Designing a minibinder against a bacterial response regulator

The target was a response regulator from a Bacillota bacterium, a member of a protein family known from two-component signalling. The chain used here may represent just one domain of it.

Target sequence: MIRVLIADDYLPFRQVLKDFLETANPRLQVVVQASNGRDALNLLEKNPVDVALIDIRMPIMDGMELCRLIRKGWGQHIGIITYTGLNSPRLTAQALQTGADLHFVKPFELFALQSAVIKLGDSSKVAAVSVG

The design began as a helical minibinder of 79 residues: MSEEEEKLYEEIKKIDKELVEAFKNGDFEKYIELLAKLGKMVKSSNPKYAAKMLLYYIIEFLAFLENEGGFHDAKRKKN

Here is the predicted structure of the unmutated complex.
């Protein structure tokens, strides 16, 4: 079981992404959802997560800050996938520099996202021994 | 997974890729055509992921029109 967080302030998109991931592969479970980075961080402290899907543009605490704090607090134990809207190439470069493992530009292939979540989820569980 | 389900799964994975390519190329006639194809698959074969994919790409297209795109639909032949 790969435990997934989705941090995205747009509820319809967040729900569709959760529904697809859980329907397409029984190994995937979206265990927490958050509408901003602050709530995501609070939930991560209470709920084990293997992979985080993070929208860069969120209110209160954006996805860049959330990514930094995840790396500070959990190192590589949580795989990080960020995504942005179509016209944010500067944010794409910043996401990878900030610590994201992968970055997608919307719209992305849903099956490519699924494959990435599985890959990072498997790697996060194996890398747990090497906490730095 | 049955042989028929596997064929539908592979077809949906192909449509997923084609929708992204159509969007990137600005080929929105093809994009809408592919959405209609997904709609038929939802009715004919009960592939739960086809319905989720259809809704995803509709949401993304609406978001593009609202916020991200310089979409100029209404003014094609102004002058």
């Amino acid at each position: 079981m790969i435990r997934v967080l989705i941090a995205d302030d747009y509820l319809p998109f967040r729900q569709v992404l959760k529904d697809f991931l859980e329907t397409a592969n029984p190994r995937l479970q979206v265990v927490v959802q958050a509408s901003n980075g602050r709530d995501a961080l609070n939930l991560l402290e209470k709920n084990p997560v293997d992979v985080a899907l993070i929208d860069i543009r969120m209110p209160i605490m954006d996805g860049m800050e959330l990514c930094r704090l995840i790396r500070k607090g959990w190192g590589q134990h949580i795989g990080i996938i960020t995504y942005t809207g179509l016209n944010s190439p500067r944010l794409t470069a910043q996401a990878l520099q900030t610590g994201a493992d992968l970055h997608f530009v919307k719209p992305f292939e849903l099956f490519a996202l699924q494959s990435a979540v599985i890959k990072l989820g498997d790697s996060s569980k194996v890398a747990a021994v090497s906490v730095g | 997974m049955s042989e028929e389900e596997e064929k539908l799964y592979e077809e949906i994975k192909k449509i997923d890729k084609e929708l992204v390519e159509a969007f990137k190329n600005g080929d929105f006639e093809k994009y809408i055509e592919l959405l209609a194809k997904l709609g038929k698959m939802v009715k004919s074969s009960n592939p739960k992921y086809a319905a989720k994919m259809l809704l995803y790409y509709i949401i993304e297209f609406l978001a593009f029109l609202e916020n991200e795109g310089g979409f100029h639909d209404a003014k094609r032949k102004k002058n």

The site on the target combined a helical stretch, including Pro12, Phe13, Val16, Asp19, Phe20 and Thr23, with a loop from Lys106 to Glu109 that led into a helix bearing Leu110 and Phe111. The binder's first helix lay mainly along this loop and Phe111, while its third helix reached across both parts of the site. Every structure and every effect on binding described here was computed, and none was measured. Each mutant was compared with the best design up to that point, which I will call the reference.

We begin with D16Y/F23V, for which the modelled interface deteriorated sharply. In the reference, the binder's Asp16 hydrogen-bonded to the backbone of the target's Leu110 and Phe111, and the binder's Phe23 rested against the target's Leu86 and Pro107. The mutant could not be placed reliably. A small carboxylate suits the exposed backbone NH groups at the start of a helix, and tyrosine probably could not do that job, although the smaller side chain at 23 may also have contributed.

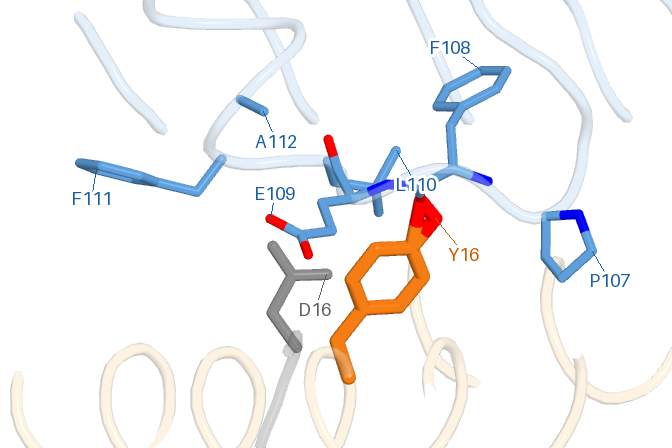
D16Y beside target residues Pro107 to Ala112, with the old side chain in gray, the new one in orange and the target's residues in blue. Only one of the repeated predictions is pictured each time, with dashes for its possible hydrogen bonds; the text goes by what most predictions agree on, which may be fewer bonds.

The predicted effect of D16E/I59M was negative. Glu16 kept the backbone hydrogen bonds but no longer nestled against the target's Phe111, and the binder's Ile12 lost that ring too. In the third helix, Met59 met the same target residues as isoleucine had: Pro12, Phe13 and Val16. The longer acid may have nudged the first helix away, but the two mutations cannot be judged separately here.

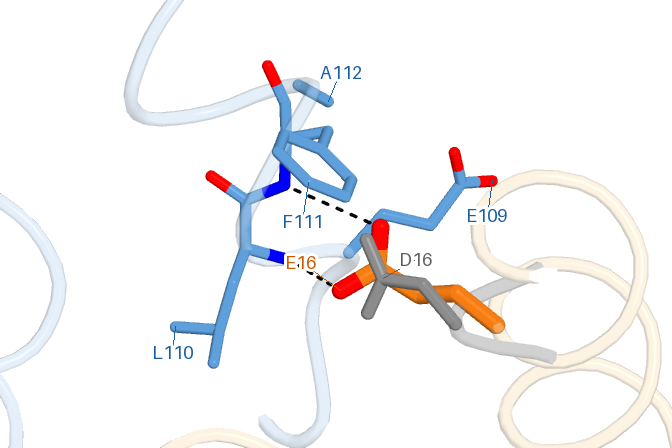
D16E with the target's Glu109, Leu110, Phe111 and Ala112.

With D16S/V20A, computed binding went down steeply. The binder's Val20 had lain against the target's Phe108 and Glu109, one turn along from Asp16. With both side chains shortened, no dependable binding arrangement emerged, perhaps because the first helix had too little hold on the loop.

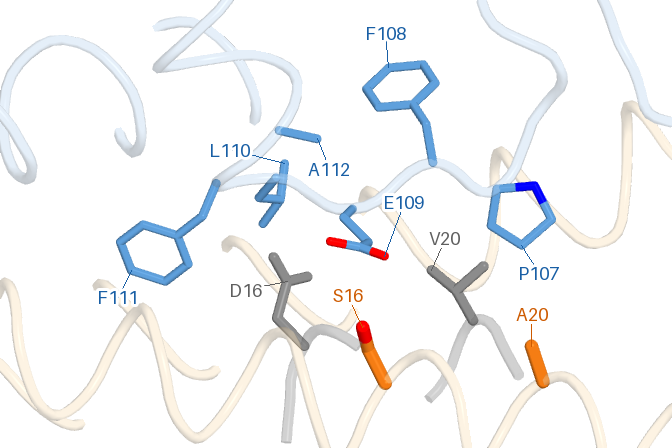
D16S/V20A laid onto the reference pose, near target residues Pro107 to Ala112.

The single mutation D16G was expected to hurt badly. Glycine left no side chain to bond with the backbone of the target's Leu110 and Phe111, and the binder's position became uncertain. Glycine also tends to destabilize helices, so there were two plausible causes.

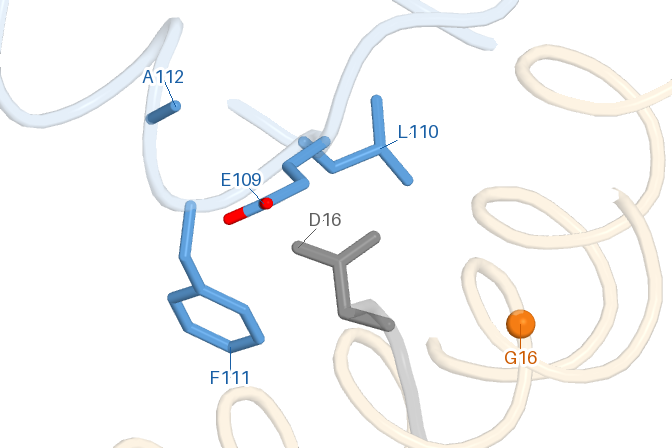
D16G laid onto the reference pose, beside the target's Glu109, Leu110 and Phe111.

D16S on its own had a strongly negative predicted effect. Serine can hydrogen-bond, but it is shorter than aspartate and uncharged, and again no trustworthy complex formed. This mutation removed a possible repulsion from the target's nearby Glu109, so I infer that the carboxylate's hold on the backbone was worth much more than that repulsion cost.

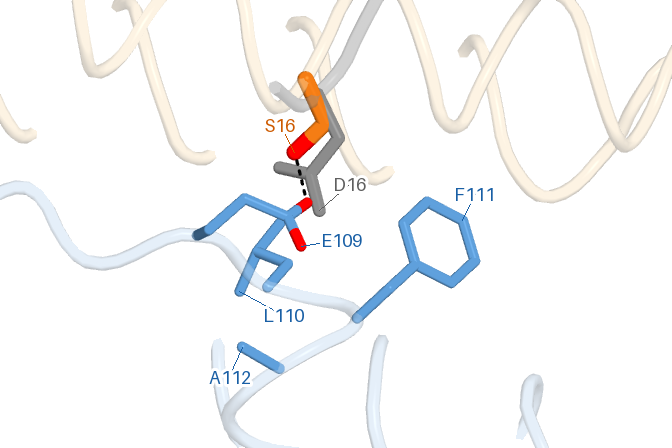
D16S with the target's Glu109, Leu110, Phe111 and Ala112.

For K13E/Y57A, the modelled interface deteriorated severely. The binder's Lys13 had leaned on the target's Phe111, and its Tyr57 on the target's Pro107. The mutant had no well-defined placement. Extra negative charge on the helix facing the target's Glu109 could have been responsible, as could the loss of a large ring.

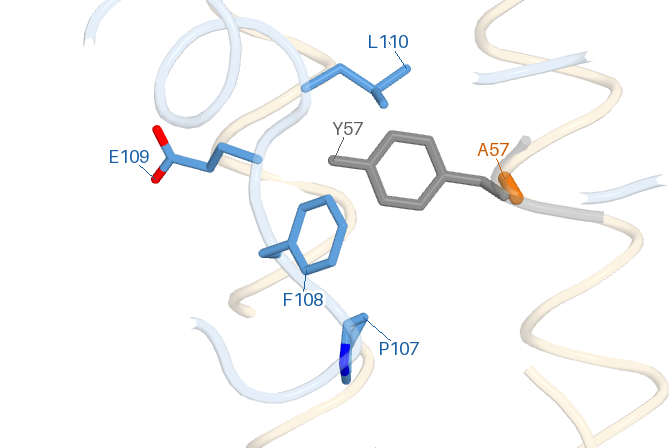
Y57A next to the target's Pro107, Phe108, Glu109 and Leu110.

M53A sent computed binding far down. From the third helix, the binder's Met53 had reached the target's Leu110 and Phe111, whereas alanine made no lasting contact. A long, flexible, nonpolar side chain fits well among such hydrophobic groups, and a lone methyl presumably left that space unfilled.

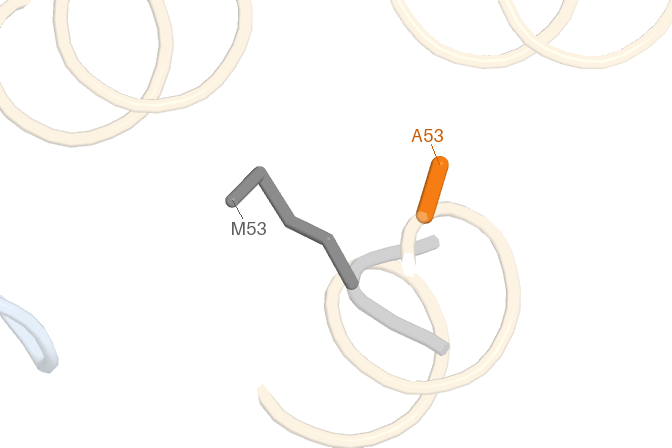
M53A with the old binder laid onto the new pose, where no target residue is close enough to be drawn.

F23M/I59Y was expected to hurt. Met23 stayed against the target's Pro107 but lost Leu86. Tyr59 kept the target's Pro12 and Val16 but lost Phe13. Each mutation therefore gave up a hydrophobic partner, and either might explain the result.

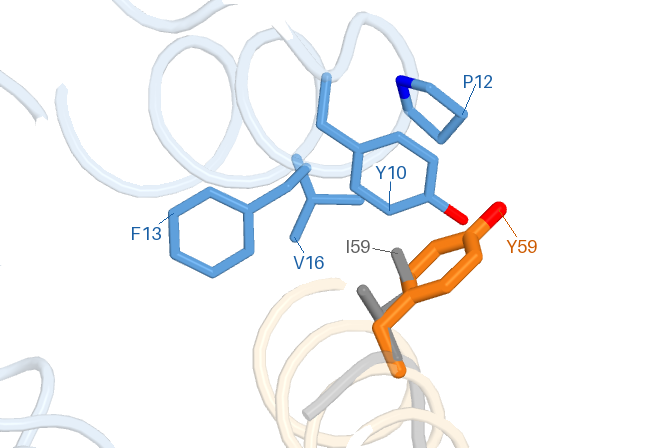
I59Y among the target's Tyr10, Pro12, Phe13 and Val16.

Under I59F alone, the modelled interface deteriorated. Like tyrosine, phenylalanine touched the target's Pro12 and Val16 and missed Phe13. Since this ring has no hydroxyl, the likelier problem was shape: a rigid, flat group seemed to fit here less well than an aliphatic one.

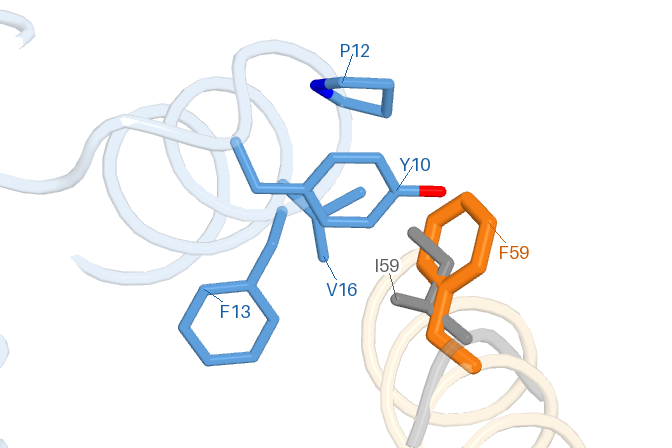
I59F among the target's Tyr10, Pro12, Phe13 and Val16.

Y57W left computed binding about level. The larger ring retained the target's Pro107 and added Phe108. Elsewhere, the binder's Tyr9 gained a hydrogen bond to the target's Gln114 and its Lys52 formed a salt bridge with the target's Asp19, while its Ile59 lost the target's Phe13. The new contacts brought no net advantage, and the starting design remained the reference.

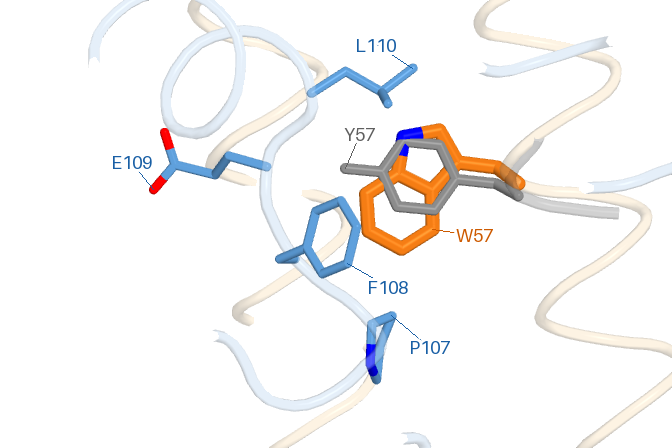
Y57W next to the target's Pro107, Phe108, Glu109 and Leu110.

The predicted effect of K52E was positive. Like lysine before it, Glu52 lay against the target's Asp19 and Phe20, but it also hydrogen-bonded to Thr23. The binder's Tyr49 now reached Thr23 as well, and its Ile59 reached the target's Tyr10. Charge alone would have argued against placing an acid near Asp19, so the new hydrogen bond and a small resettling of the third helix may have outweighed that cost. This mutant became the reference.

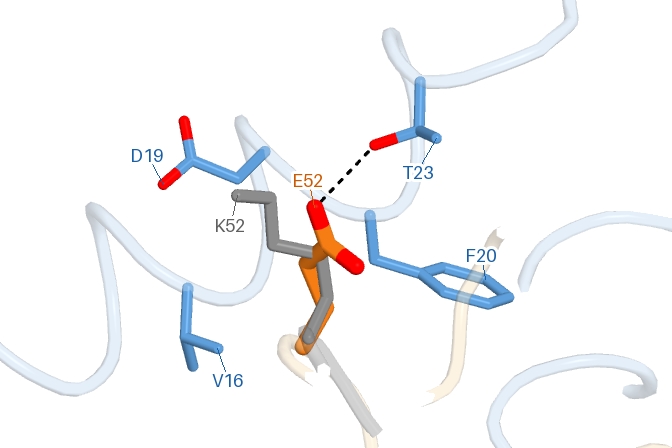
K52E facing the target's Val16, Asp19, Phe20 and Thr23.

On that background, I12A/I59M improved the modelled interface. The binder's Ala12 still touched the target's Phe111, and Met59 spanned the target's Tyr10, Pro12, Phe13 and Val16, the last of which isoleucine had not been holding in the reference. The binder's Tyr9 gained hydrogen bonds to the target's Gln114 and the backbone of Ala24. There were costs too: Glu52 sat close to the like charge of Asp19, and the binder's Tyr56, Tyr57 and Glu60 loosened from the target's Val16, Pro107 and Phe13, respectively.

Perhaps the smaller residue at 12 let the first helix settle while methionine adapted to its patch. I59M had also appeared in an unfavorable pair with D16E, however, and neither of the present mutations was tested alone, so the credit belongs to the combination. Both were carried forward with K52E as the new reference.

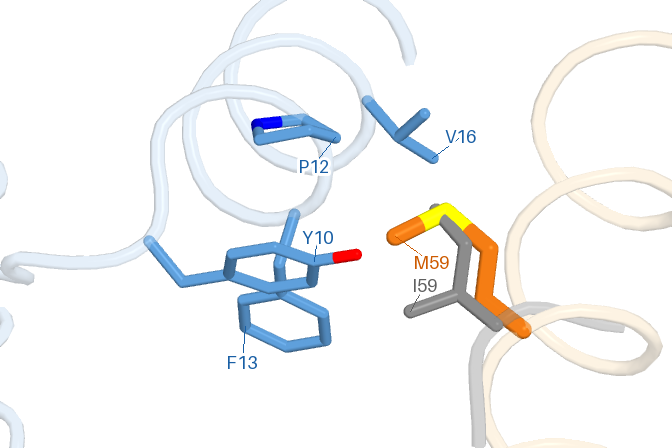
I59M among the target's Tyr10, Pro12, Phe13 and Val16.

K78L had an essentially neutral predicted effect. This position lay in the binder's C-terminal tail, and neither lysine nor leucine engaged the target consistently. A hydrophobic side chain with nothing to bury against had little to offer, and it was not kept.

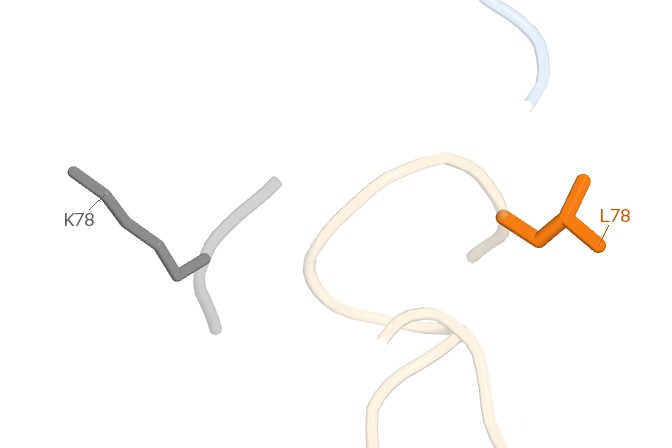
K78L with the old binder laid onto the new pose, without any target residue near enough to draw.

With N79Y, computed binding hardly moved. The binder's terminal asparagine had made no stable contact, and tyrosine only grazed the target's Tyr10 and Lys106. Such a light touch from a probably mobile tail seemed to count for little, and the reference stood.

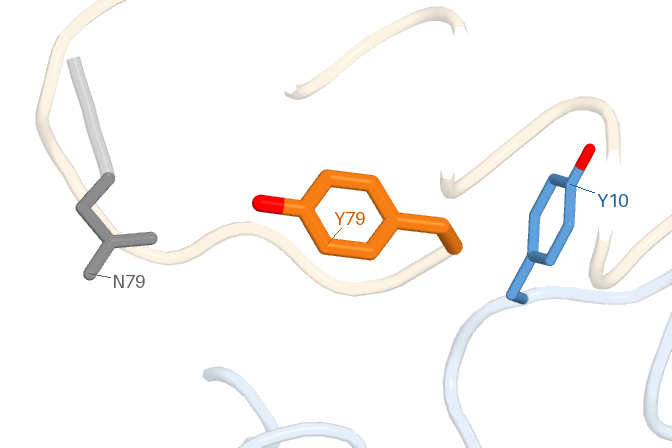
N79Y near the target's Tyr10, with the old binder laid onto the new pose.

Y56M/Y57M was expected to hurt greatly. The binder's Tyr56 had sat among the target's Phe13, Phe108 and Leu110 and hydrogen-bonded to the backbone of Phe108, while Tyr57 merely skimmed the loop. The mutant could not be positioned with confidence. Methionine offers neither a ring nor a hydroxyl, which makes the loss of Tyr56 the natural suspect, although it was never changed alone.

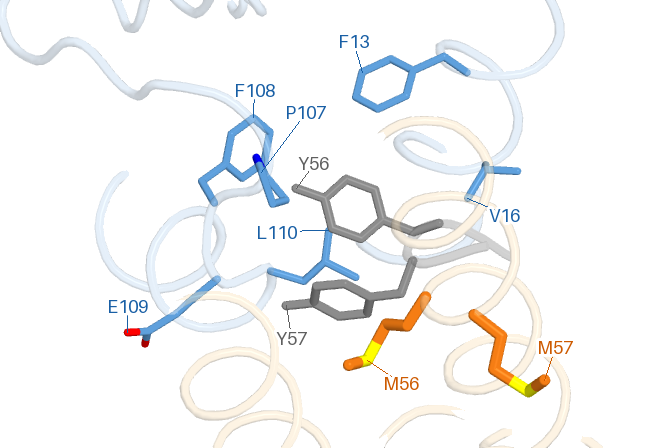
Y56M/Y57M laid onto the reference pose, with the target's Phe13, Val16 and Pro107 to Leu110.

For F23V/Y57F, the modelled interface deteriorated. Val23 kept the target's Pro107, and Phe57, like tyrosine, only brushed the target. The clearer losses were farther away: the binder's Tyr9 gave up its hydrogen bond to the target's Ala24, and its Tyr49 and Met53 slipped off the target's Phe20. This suggested a shift of the whole binder, though the local contacts did not reveal its cause.

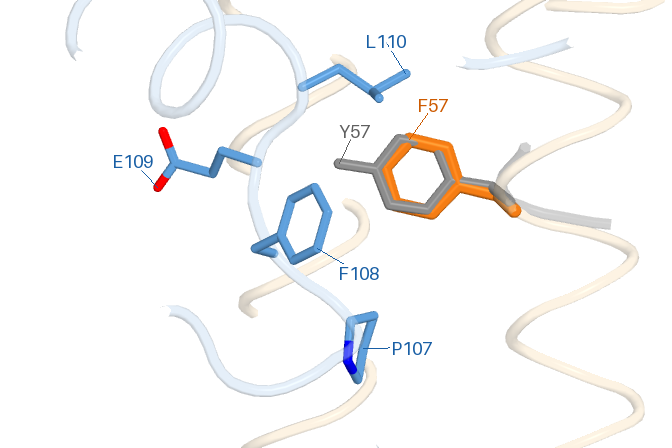
Y57F next to the target's Pro107, Phe108, Glu109 and Leu110.

With K13E/M53A, computed binding fell a long way. The binder's Glu13 still lay against the target's Phe111. Met53, however, had been contacting the target's Phe20, Leu110 and Phe111, and alanine came only faintly within reach of the first two. This agreed with the earlier result for M53A alone, while leaving any contribution from K13E unresolved.

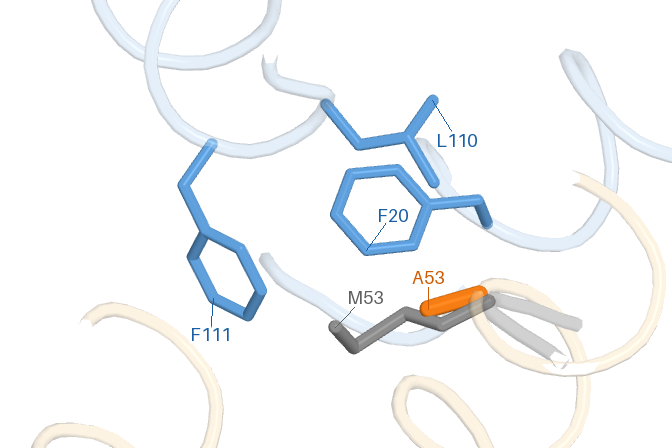
M53A with the target's Phe20, Leu110 and Phe111.

The best design overall was therefore I12A/K52E/I59M. Its modelled interface was confidently placed and greatly improved over the start.

Final sequence: MSEEEEKLYEEAKKIDKELVEAFKNGDFEKYIELLAKLGKMVKSSNPKYAAEMLLYYIMEFLAFLENEGGFHDAKRKKN

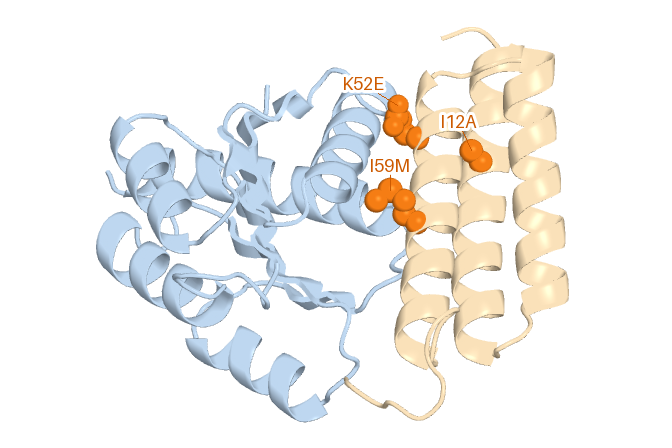
The whole final complex, with the target in pale blue, the binder in pale orange and the side chains that differ from the start as orange spheres.

So what did this target want from a binder? The predictions favored aspartate at binder position 16, bonded to the backbone of the target's Leu110 and Phe111, and a long hydrophobic side chain at 53, where methionine joined those residues to Phe20. They also supported keeping Tyr56 against the target's aromatic residues and loop backbone, though that evidence came from a double mutant. Around this core, they favored glutamate over lysine at 52, and alanine at 12 together with methionine at 59, in a pose where the binder's Tyr9 supplied further hydrogen bonds.

The predictions argued against glycine or serine at 16, alanine at 53 and aromatic rings at 59. Every mutant that replaced Phe23, Lys13 or Val20 also fared worse, though always with another mutation present. Position 57 tolerated tryptophan, and the substitutions tried in the tail brought no predicted gain.